Scientist: The target is a DUF465 domain-containing protein from Burkholderiaceae: MQKGKTLRDVVILDRYIAEREAELQRLEQAARAQPGGDDNRANPMLASLRQAIYVLRARREVLGGTLKGS

The starting nanobody, numbered sequentially along its chain, is: QVQLVESGGGLVQAGGSLRLSCAVSGRTFGNPAVGWFRQAPGKEREFVATISWSGGSTLYADSVKGRFTISRDTAKNMVFLQMNSLKIEDTALYYCAVEVDGGGRLYPSDLFYVYWGQGTQVTVSS

Predicted complex (target, then binder):
């Protein structure tokens, strides 16, 4: 376990990531339904959320690797 | 995408006060939170305080409660940390950071904060 992180923190992080992924999917679908759909998918707010999810998943992998490490 | 710039750090005597500022640019969705974290040499980064953008709900670390106040100015896209009754142990590099959307929940762990400033140094002398 990485210093200062608990198993509860990891469980909460997994839930948080899943919620953000579901929200991204919803927002992307809504963006495609709007006039100019392709431009809406390039929305900087969606890009920021995609980047956040990427970072969170990378952190989660590091924590999972620490738990498995020998 | 989201960028943060801290300012207001410096040298201050114990018992003194200092106000840190965080300019937030770029766009997030939902109800993001902006938090302050700090790291002293040789120590792990620790949570200081966080504030939700909508509603202005706050959460503080026990070590700063009653001495530090977090606030935001939504019109200026600014978050502030007023630090009073400073102690030598408050010496650290202070970072602001964004948690992109907690749905009104506040997280006192850096695991949830994705966008970070470069930090501003606070040095408290005796």
């Amino acid at each position: 376990m990485q210093k200062g992180k608990t198993l509860r923190d990891v469980v909460i992080l997994d839930r948080y990531i899943a919620e953000r992924e579901a929200e991204l999917q919803r927002l992307e679908q809504a963006a495609r339904a709007q006039p100019g759909g392709d431009d809406n998918r390039a929305n900087p707010m969606l890009a920021s959320l995609r980047q956040a999810i990427y970072v969170l998943r990378a952190r989660r992998e590091v924590l999972g690797g620490t738990l498995k490490g020998s | 995408q989201v960028q943060l710039v801290e300012s207001g750090g410096g040298l201050v005597q114990a018992g003194g006060s200092l106000r840190l500022s965080c300019a937030v640019s770029g766009r997030t969705f939902g109800n993001p939170a902006v938090g302050w974290f700090r790291q002293a040499p040789g120590k792990e980064r620790e949570f200081v305080a966080t504030i939700s953008w909508s509603g202005g709900s706050t959460l503080y670390a026990d070590s700063v409660k009653g001495r530090f106040t977090i606030s935001r100015d939504t019109a200026k896209n600014m978050v502030f940390l007023q630090m009073n009754s400073l102690k030598i142990e408050d010496t650290a590099l202070y970072y602001c950071a964004v948690e992109v959307d907690g749905g009104g929940r506040l997280y006192p762990s850096d695991l949830f904060y994705v966008y970070w400033g470069q930090g501003t140094q606070v040095t408290v002398s005796s």

Colleague: All structures and binding outcomes here are computed, and none is backed by experiment.

Scientist: The first candidate makes p.Glu99Asp, p.Asp101Phe and p.Gly103Ser in the nanobody's CDR3 loop. Glu99 hydrogen-bonds to target Tyr16, the Asp101 backbone to target Arg20, and Gly103 has no stable partner. What happens?

Colleague: Predicted binding is essentially unchanged, so the start remains the incumbent. Phe101 settles against target Arg20, Leu49, Ala52 and Ile53, but the shorter Asp99 stops packing against Tyr16. These effects may cancel.

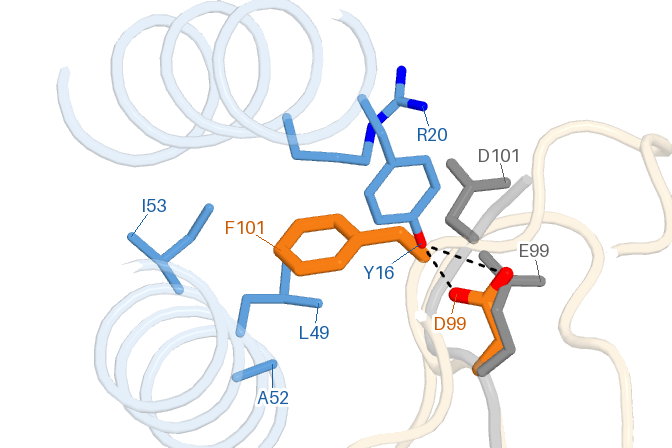
p.Asp101Phe and p.Glu99Asp near target Tyr16, Arg20 and Leu49, with old side chains gray, new ones orange and target residues blue. Throughout, dashed lines are the polar contacts of just the one model drawn; only those that persist from model to model count as bonds in the text.

Scientist: What about p.Glu99Asn, p.Arg105Tyr and p.Asp110Glu? Besides Glu99's bond to target Tyr16, these positions supply salt bridges, Arg105 to target Glu19 and Asp110 to target Lys5.

Colleague: That is a predicted loss, and the incumbent stays. Both bridges disappear and Asn99 only grazes Tyr16, which probably costs polar anchoring. Even Glu110, with its charge preserved, misses Lys5.

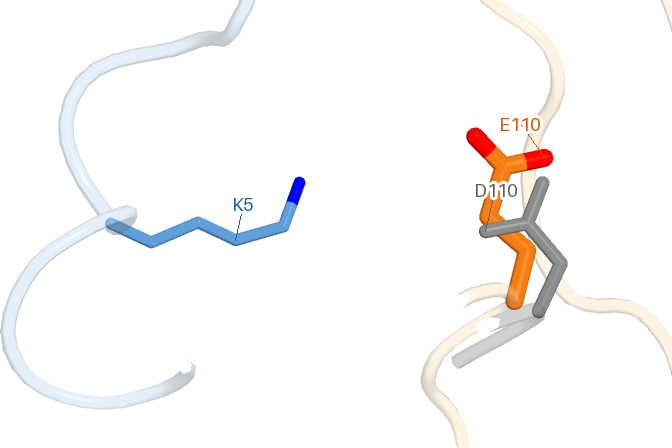
p.Asp110Glu beside target Lys5.

Scientist: Next are p.Ser57Asn in CDR2, which has no regular target contact, and p.Phe112Ile and p.Val114Leu in CDR3. Phe112 lies against target Ile12, Leu13 and Tyr16, and Val114 against target Ala52, Val55 and Leu56.

Colleague: Together they are predicted to strengthen binding, and all three enter the new incumbent. Asn57 still has no partner, Ile112 keeps Leu13 and Tyr16, and Leu114 keeps valine's neighbors. The aliphatic pair may fit these hydrophobic helix faces more snugly, though the contacts alone don't explain the gain.

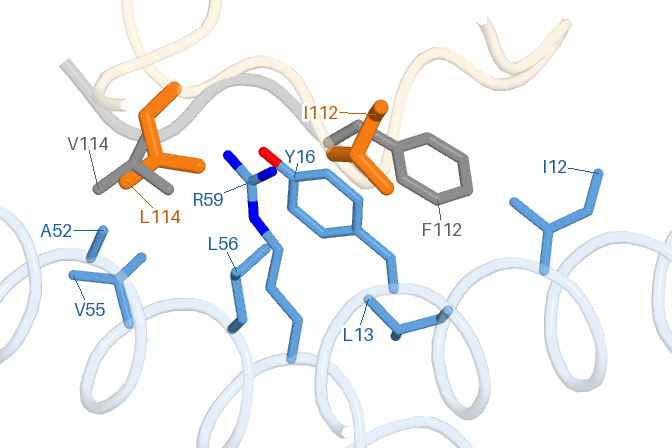
p.Phe112Ile and p.Val114Leu among target Ile12, Leu13, Tyr16, Ala52, Val55 and Leu56.

Scientist: On that background, how do p.Glu99His and p.Gly103Arg fare? Glu99 both bonds to and leans on target Tyr16, while Gly103 brushes target Arg20.

Colleague: They bring a large predicted loss and are dropped. His99 keeps the hydrogen bond without the packing. Arg103 bridges to target Glu23 but also approaches target Arg26, so repulsion may undercut the new pairing.

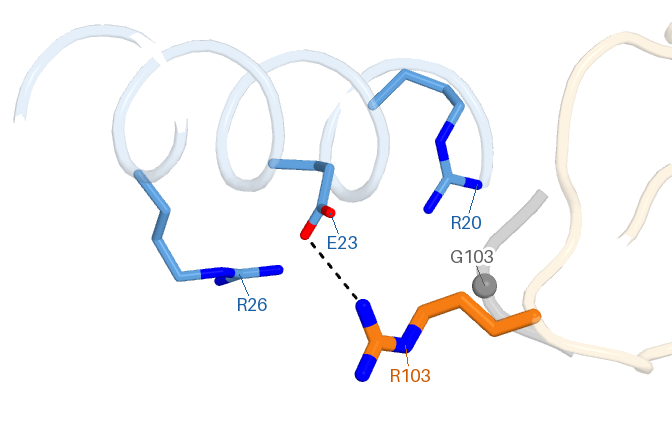
p.Gly103Arg near target Arg20, Glu23 and Arg26.

Scientist: Take p.Asp101Ala and p.Tyr107Ser. In the incumbent, Asp101 forms a salt bridge with target Arg20 and touches Tyr16 and Leu49. Tyr107 rests on target Ile12 and Tyr16 and hydrogen-bonds to Glu19.

Colleague: Predicted binding weakens sharply, so neither stays. Ala101 touches Tyr16 and Arg20 but cannot form a salt bridge, and Ser107 hardly reaches Ile12. Small side chains probably leave this helix poorly covered.

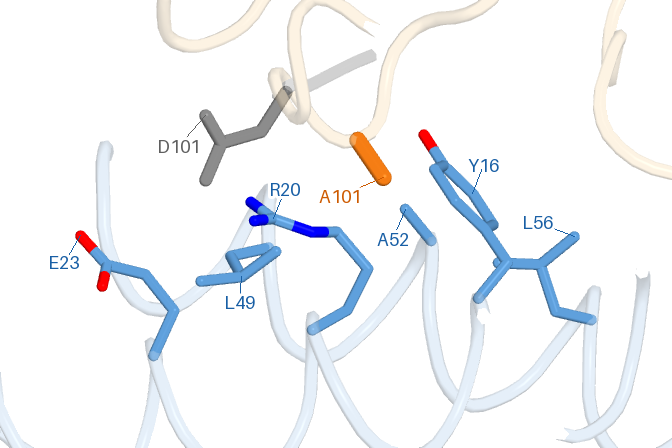
p.Asp101Ala with target Tyr16, Arg20, Glu23 and Leu49.

Scientist: And p.Gly102Asp, p.Gly103Met and p.Pro108Val? Both glycines skim target Arg20, and Pro108 sits against target Ile12.

Colleague: The predicted loss is large, and the incumbent holds. Met103 lies along target Arg20 and Glu23, but Asp102 and Val108 find no lasting partner. Glycine permits unusual turns and proline restricts the backbone, so replacing them may distort the loop.

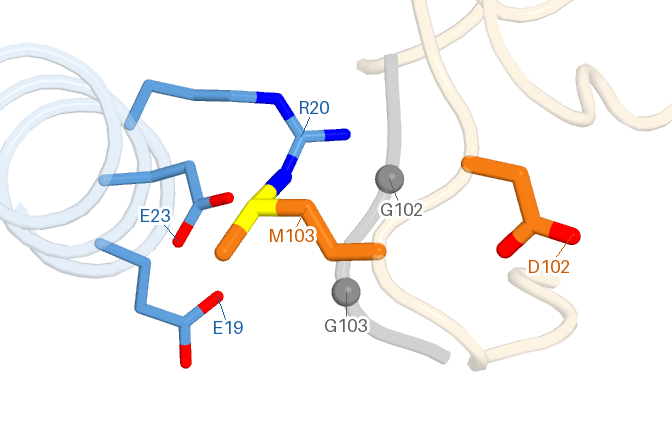
p.Gly103Met and p.Gly102Asp near target Glu19, Arg20 and Glu23.

Scientist: Then comes p.Asp101Tyr with p.Gly103Ser, at the aspartate bridging to target Arg20 and the glycine just touching it.

Colleague: This pair gives a predicted gain and becomes part of the incumbent. Tyr101 covers target Glu23, Leu27, Met45 and Leu49 and hydrogen-bonds to Glu23, while its backbone bonds to Tyr16 and Arg20. A ring with a polar tip plausibly suits this hydrophobic patch with its acidic edge. Ser103 makes only glancing contact, though the two effects aren't separated.

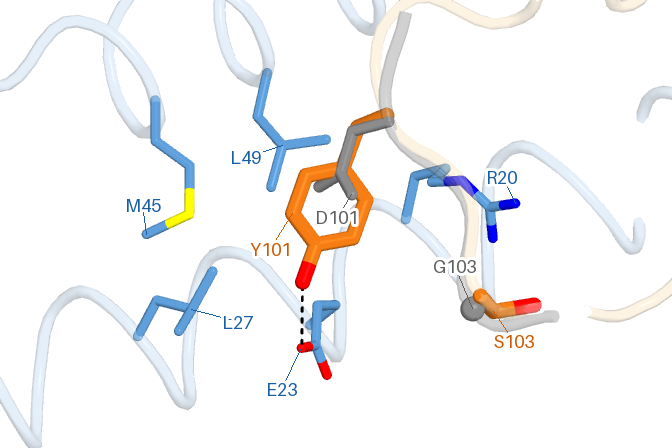
p.Asp101Tyr and p.Gly103Ser with target Arg20, Glu23, Leu27, Met45 and Leu49.

Scientist: What follows from p.Phe29Tyr, p.Glu99Asp and p.Tyr107Glu? Phe29, in CDR1, contacts target Pro44, Met45 and Ser48. Glu99 now pairs with target Arg20 as well as Tyr16, and Tyr107 spans target Ile12, Tyr16 and Glu19.

Colleague: They are predicted to weaken binding greatly and are discarded. Tyr29 keeps the same neighbors, but Asp99 loses Arg20, and Glu107 trades Tyr16 and Glu19 for a bridge to target Arg15. Nanobody Tyr101 also loses its bond to target Glu23. The new bridge apparently cannot offset all this.

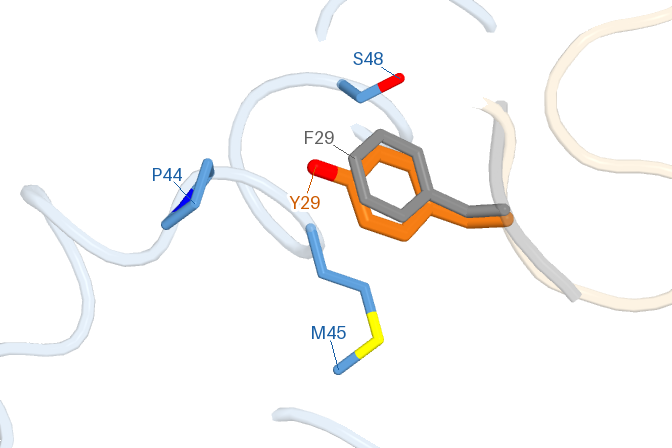
p.Phe29Tyr against target Pro44, Met45 and Ser48.

Scientist: Consider p.Glu99Trp, p.Leu111Asp and p.Tyr113Glu. Glu99 holds target Tyr16 and Arg20, and Leu111 nestles against target Asp9, Arg59 and Leu63. The backbones of Leu111 and Tyr113 both bond to Arg59.

Colleague: A large predicted loss leaves the incumbent in place. No reliable binding arrangement emerges, so explanations are tentative: tryptophan may crowd a polar site, and Asp111 would bring negative charge near Asp9.

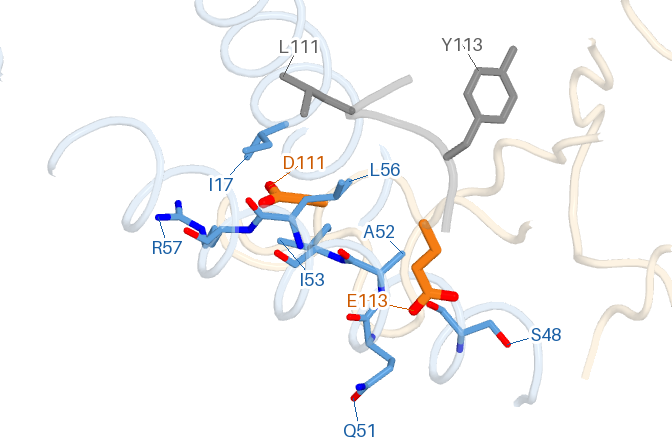
p.Leu111Asp and p.Tyr113Glu overlaid on the incumbent's pose, with target Gln51, Ala52, Leu56 and Arg57.

Scientist: How about p.Phe29Val, p.Arg105Lys and p.Tyr113Arg? Phe29 covers target Pro44, Met45 and Ser48, Arg105 pairs with target Glu19, and Tyr113 meets target Arg59 through its backbone.

Colleague: Predicted binding falls steeply, and none is kept. The complex is too uncertain to read contacts from. Valine offers less packing surface, and Arg113 might be repelled by Arg59.

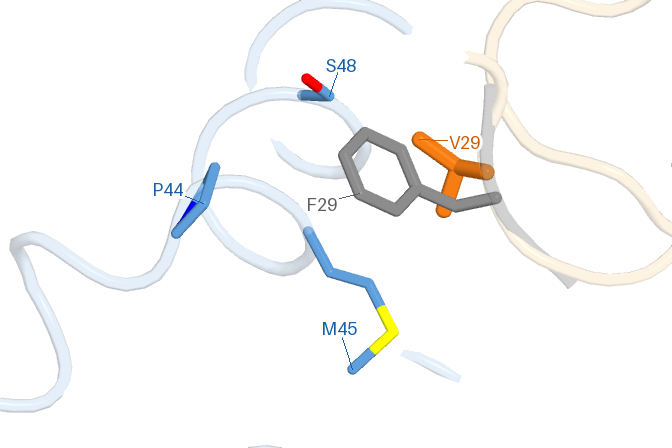
p.Phe29Val superimposed on the incumbent's pose, beside target Pro44, Met45 and Ser48.

Scientist: Suppose two tyrosines change, p.Tyr101Leu and p.Tyr113Leu. One fills the target's patch around Glu23 and Leu49, and the other makes that backbone bond to Arg59.

Colleague: We keep the incumbent, because the predicted loss is large. Again there is no trustworthy placement. Leu101 cannot reproduce the hydroxyl's bond, and Tyr113's ring might support the loop itself, but either is conjecture.

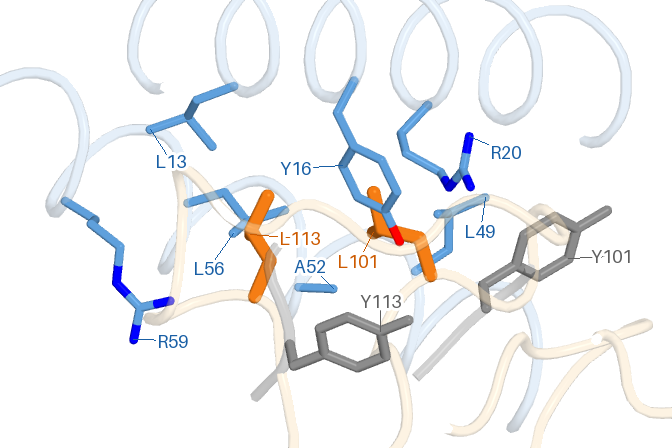
p.Tyr101Leu and p.Tyr113Leu laid onto the incumbent's pose, with target Tyr16, Arg20, Leu49 and Arg59.

Scientist: Another candidate has p.Val100Pro, p.Tyr101Phe and p.Leu111Gly. Val100 touches target Ser48 and Ala52, Tyr101 bonds to target Glu23, and Leu111 lies against target Asp9, Arg59 and Leu63.

Colleague: It is predicted to weaken binding and is set aside. Pro100 loses contact, Phe101 shifts from Glu23 toward Ser48 and Ala52, and Gly111 retains only the backbone bond to Arg59. Lost packing and the missing hydroxyl could both contribute.

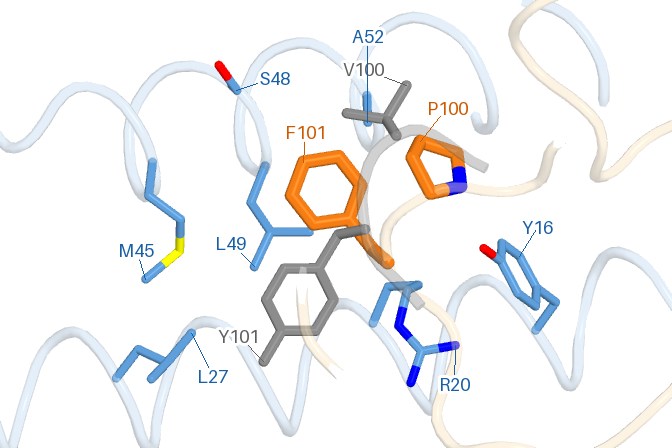
p.Tyr101Phe and p.Val100Pro near target Arg20, Ser48, Leu49 and Ala52.

Scientist: What of p.Tyr101Arg, p.Ser103Lys and p.Tyr107Asn? The tyrosines cover the target's Leu49 and Ile12 patches respectively, and Ser103 grazes target Arg20.

Colleague: The result is a heavy predicted loss, so the incumbent stands. With no dependable model of the complex, I can only suspect the removal of both rings and the added positive charge near Arg20.

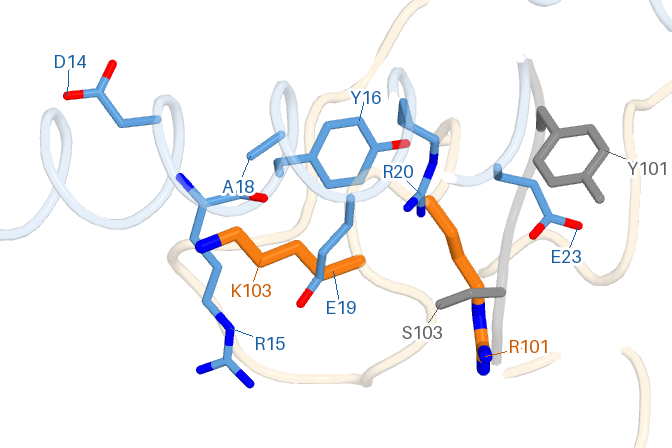
p.Tyr101Arg and p.Ser103Lys mapped onto the incumbent's pose, near target Tyr16, Glu19, Arg20 and Glu23.

Scientist: Now p.Ser103Gly and p.Leu114Phe. Ser103 has only that light touch on target Arg20, while Leu114 sits on target Ala52, Val55 and Leu56.

Colleague: Predicted binding is about level, and the incumbent is retained. Both new residues keep the same partners, although nanobody Tyr113 loses its bond to target Arg59. Serine thus seems dispensable, which points toward Tyr101 as the source of their joint gain.

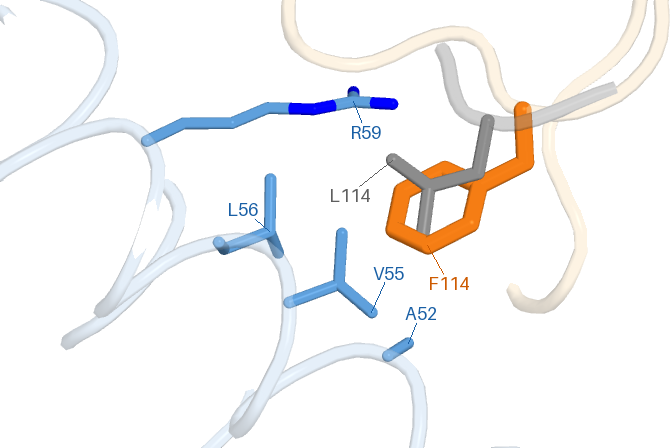
p.Leu114Phe with target Ala52, Val55, Leu56 and Arg59.

Scientist: And p.Ser103Tyr with p.Ile112Val? Ser103 borders target Arg20, and Ile112 presses on target Leu13 and Tyr16.

Colleague: Those yield a predicted loss and aren't adopted. Tyr103 gains packing with target Arg20 and Glu23, but the shorter Val112 misses Leu13. Nanobody Tyr101 also loses its backbone bond to Tyr16, perhaps because bulk at 103 shifts the loop.

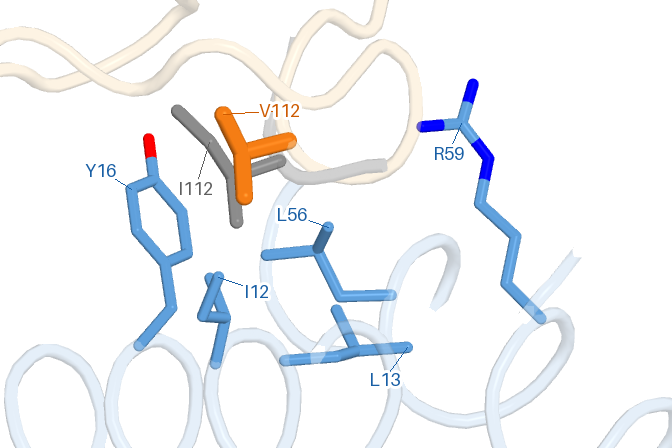
p.Ile112Val near target Ile12, Leu13 and Tyr16.

Scientist: What happens with p.Ser109Glu, p.Ile112Leu and p.Leu114Phe? Ser109 touches target Ile12, Ile112 meets target Leu13 and Tyr16, and Leu114 covers target Ala52, Val55 and Leu56.

Colleague: They are predicted to weaken binding considerably, leaving the incumbent unchanged. Glu109 and Leu112 keep their neighbors, but Phe114 holds only Val55, and nanobody Tyr107 slips off Ile12. Since Phe114 is tolerated in another candidate, the other replacements or the combination may unseat the loop.

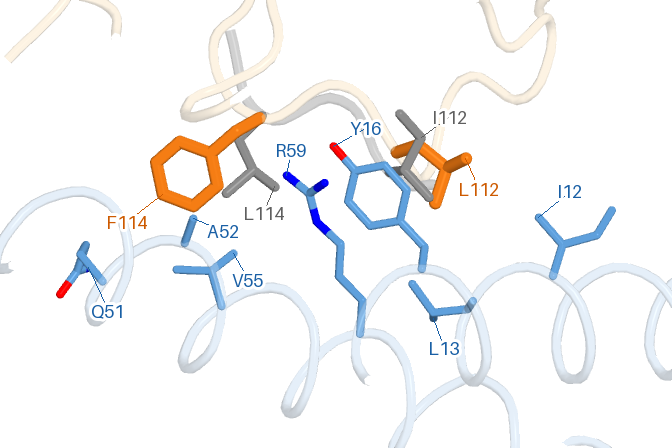
p.Ile112Leu and p.Leu114Phe among target Leu13, Tyr16, Ala52 and Val55.

Scientist: How do p.Tyr101Lys, p.Leu111Tyr and p.Leu114Ala compare? Tyr101 spans target Glu23, Leu27, Met45 and Leu49. Leu111 contacts target Asp9, Arg59 and Leu63, and Leu114 target Ala52, Val55 and Leu56.

Colleague: They show a large predicted loss and are left out. Lys101 bridges to Glu23 but loses Leu27 and the backbone bonds, Tyr111 trades packing on Arg59 for target Leu13, and Ala114 reaches only Ala52. The salt bridge probably cannot repay the lost hydrophobic contact.

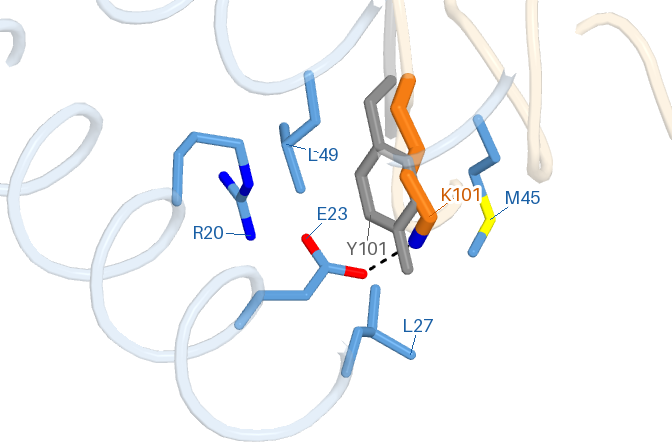
p.Tyr101Lys with target Arg20, Glu23, Leu27, Met45 and Leu49.

Scientist: Which design comes out best overall?

Colleague: The incumbent carrying p.Ser57Asn, p.Asp101Tyr, p.Gly103Ser, p.Phe112Ile and p.Val114Leu. It shows a large predicted gain over the start, with a moderately confident modelled interface. Its sequence is: QVQLVESGGGLVQAGGSLRLSCAVSGRTFGNPAVGWFRQAPGKEREFVATISWSGGNTLYADSVKGRFTISRDTAKNMVFLQMNSLKIEDTALYYCAVEVYGSGRLYPSDLIYLYWGQGTQVTVSS

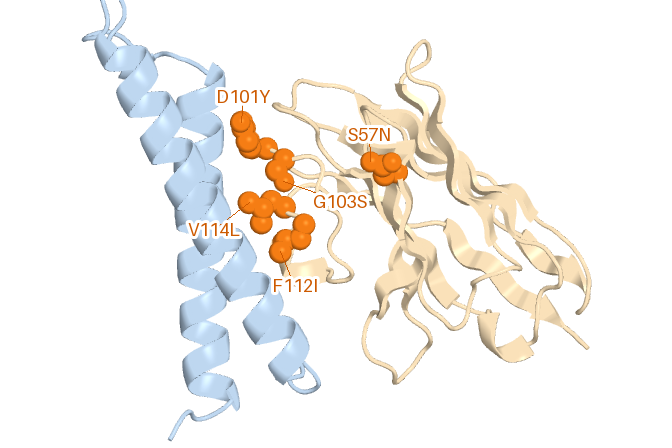
The whole final complex, with the target pale blue, the nanobody pale orange and side chains that differ from the start as orange spheres.

Scientist: So what does this target want from a binder?

Colleague: The predictions favor a CDR3 that covers the hydrophobic helix faces and pairs with the charges around them. They prefer tyrosine at 101 for the target's Glu23 and Leu49 patch, and at 107 for its Ile12, Tyr16 and Glu19. Hydrophobic support comes from the nanobody's Phe29, Val100, Leu111, Ile112 and Leu114. Its Glu99, Arg105 and Asp110 pair with target Arg20, Glu19 and Lys5 respectively, while the backbone at 111 and 113 holds target Arg59.

They also favor keeping 102 and 103 small and retaining Pro108 and Tyr113. The things to avoid are shrinking the packing residues, swapping rings for charges, and altering the reach of the charged anchors. Because every candidate combines replacements, these preferences are inferences for any single position.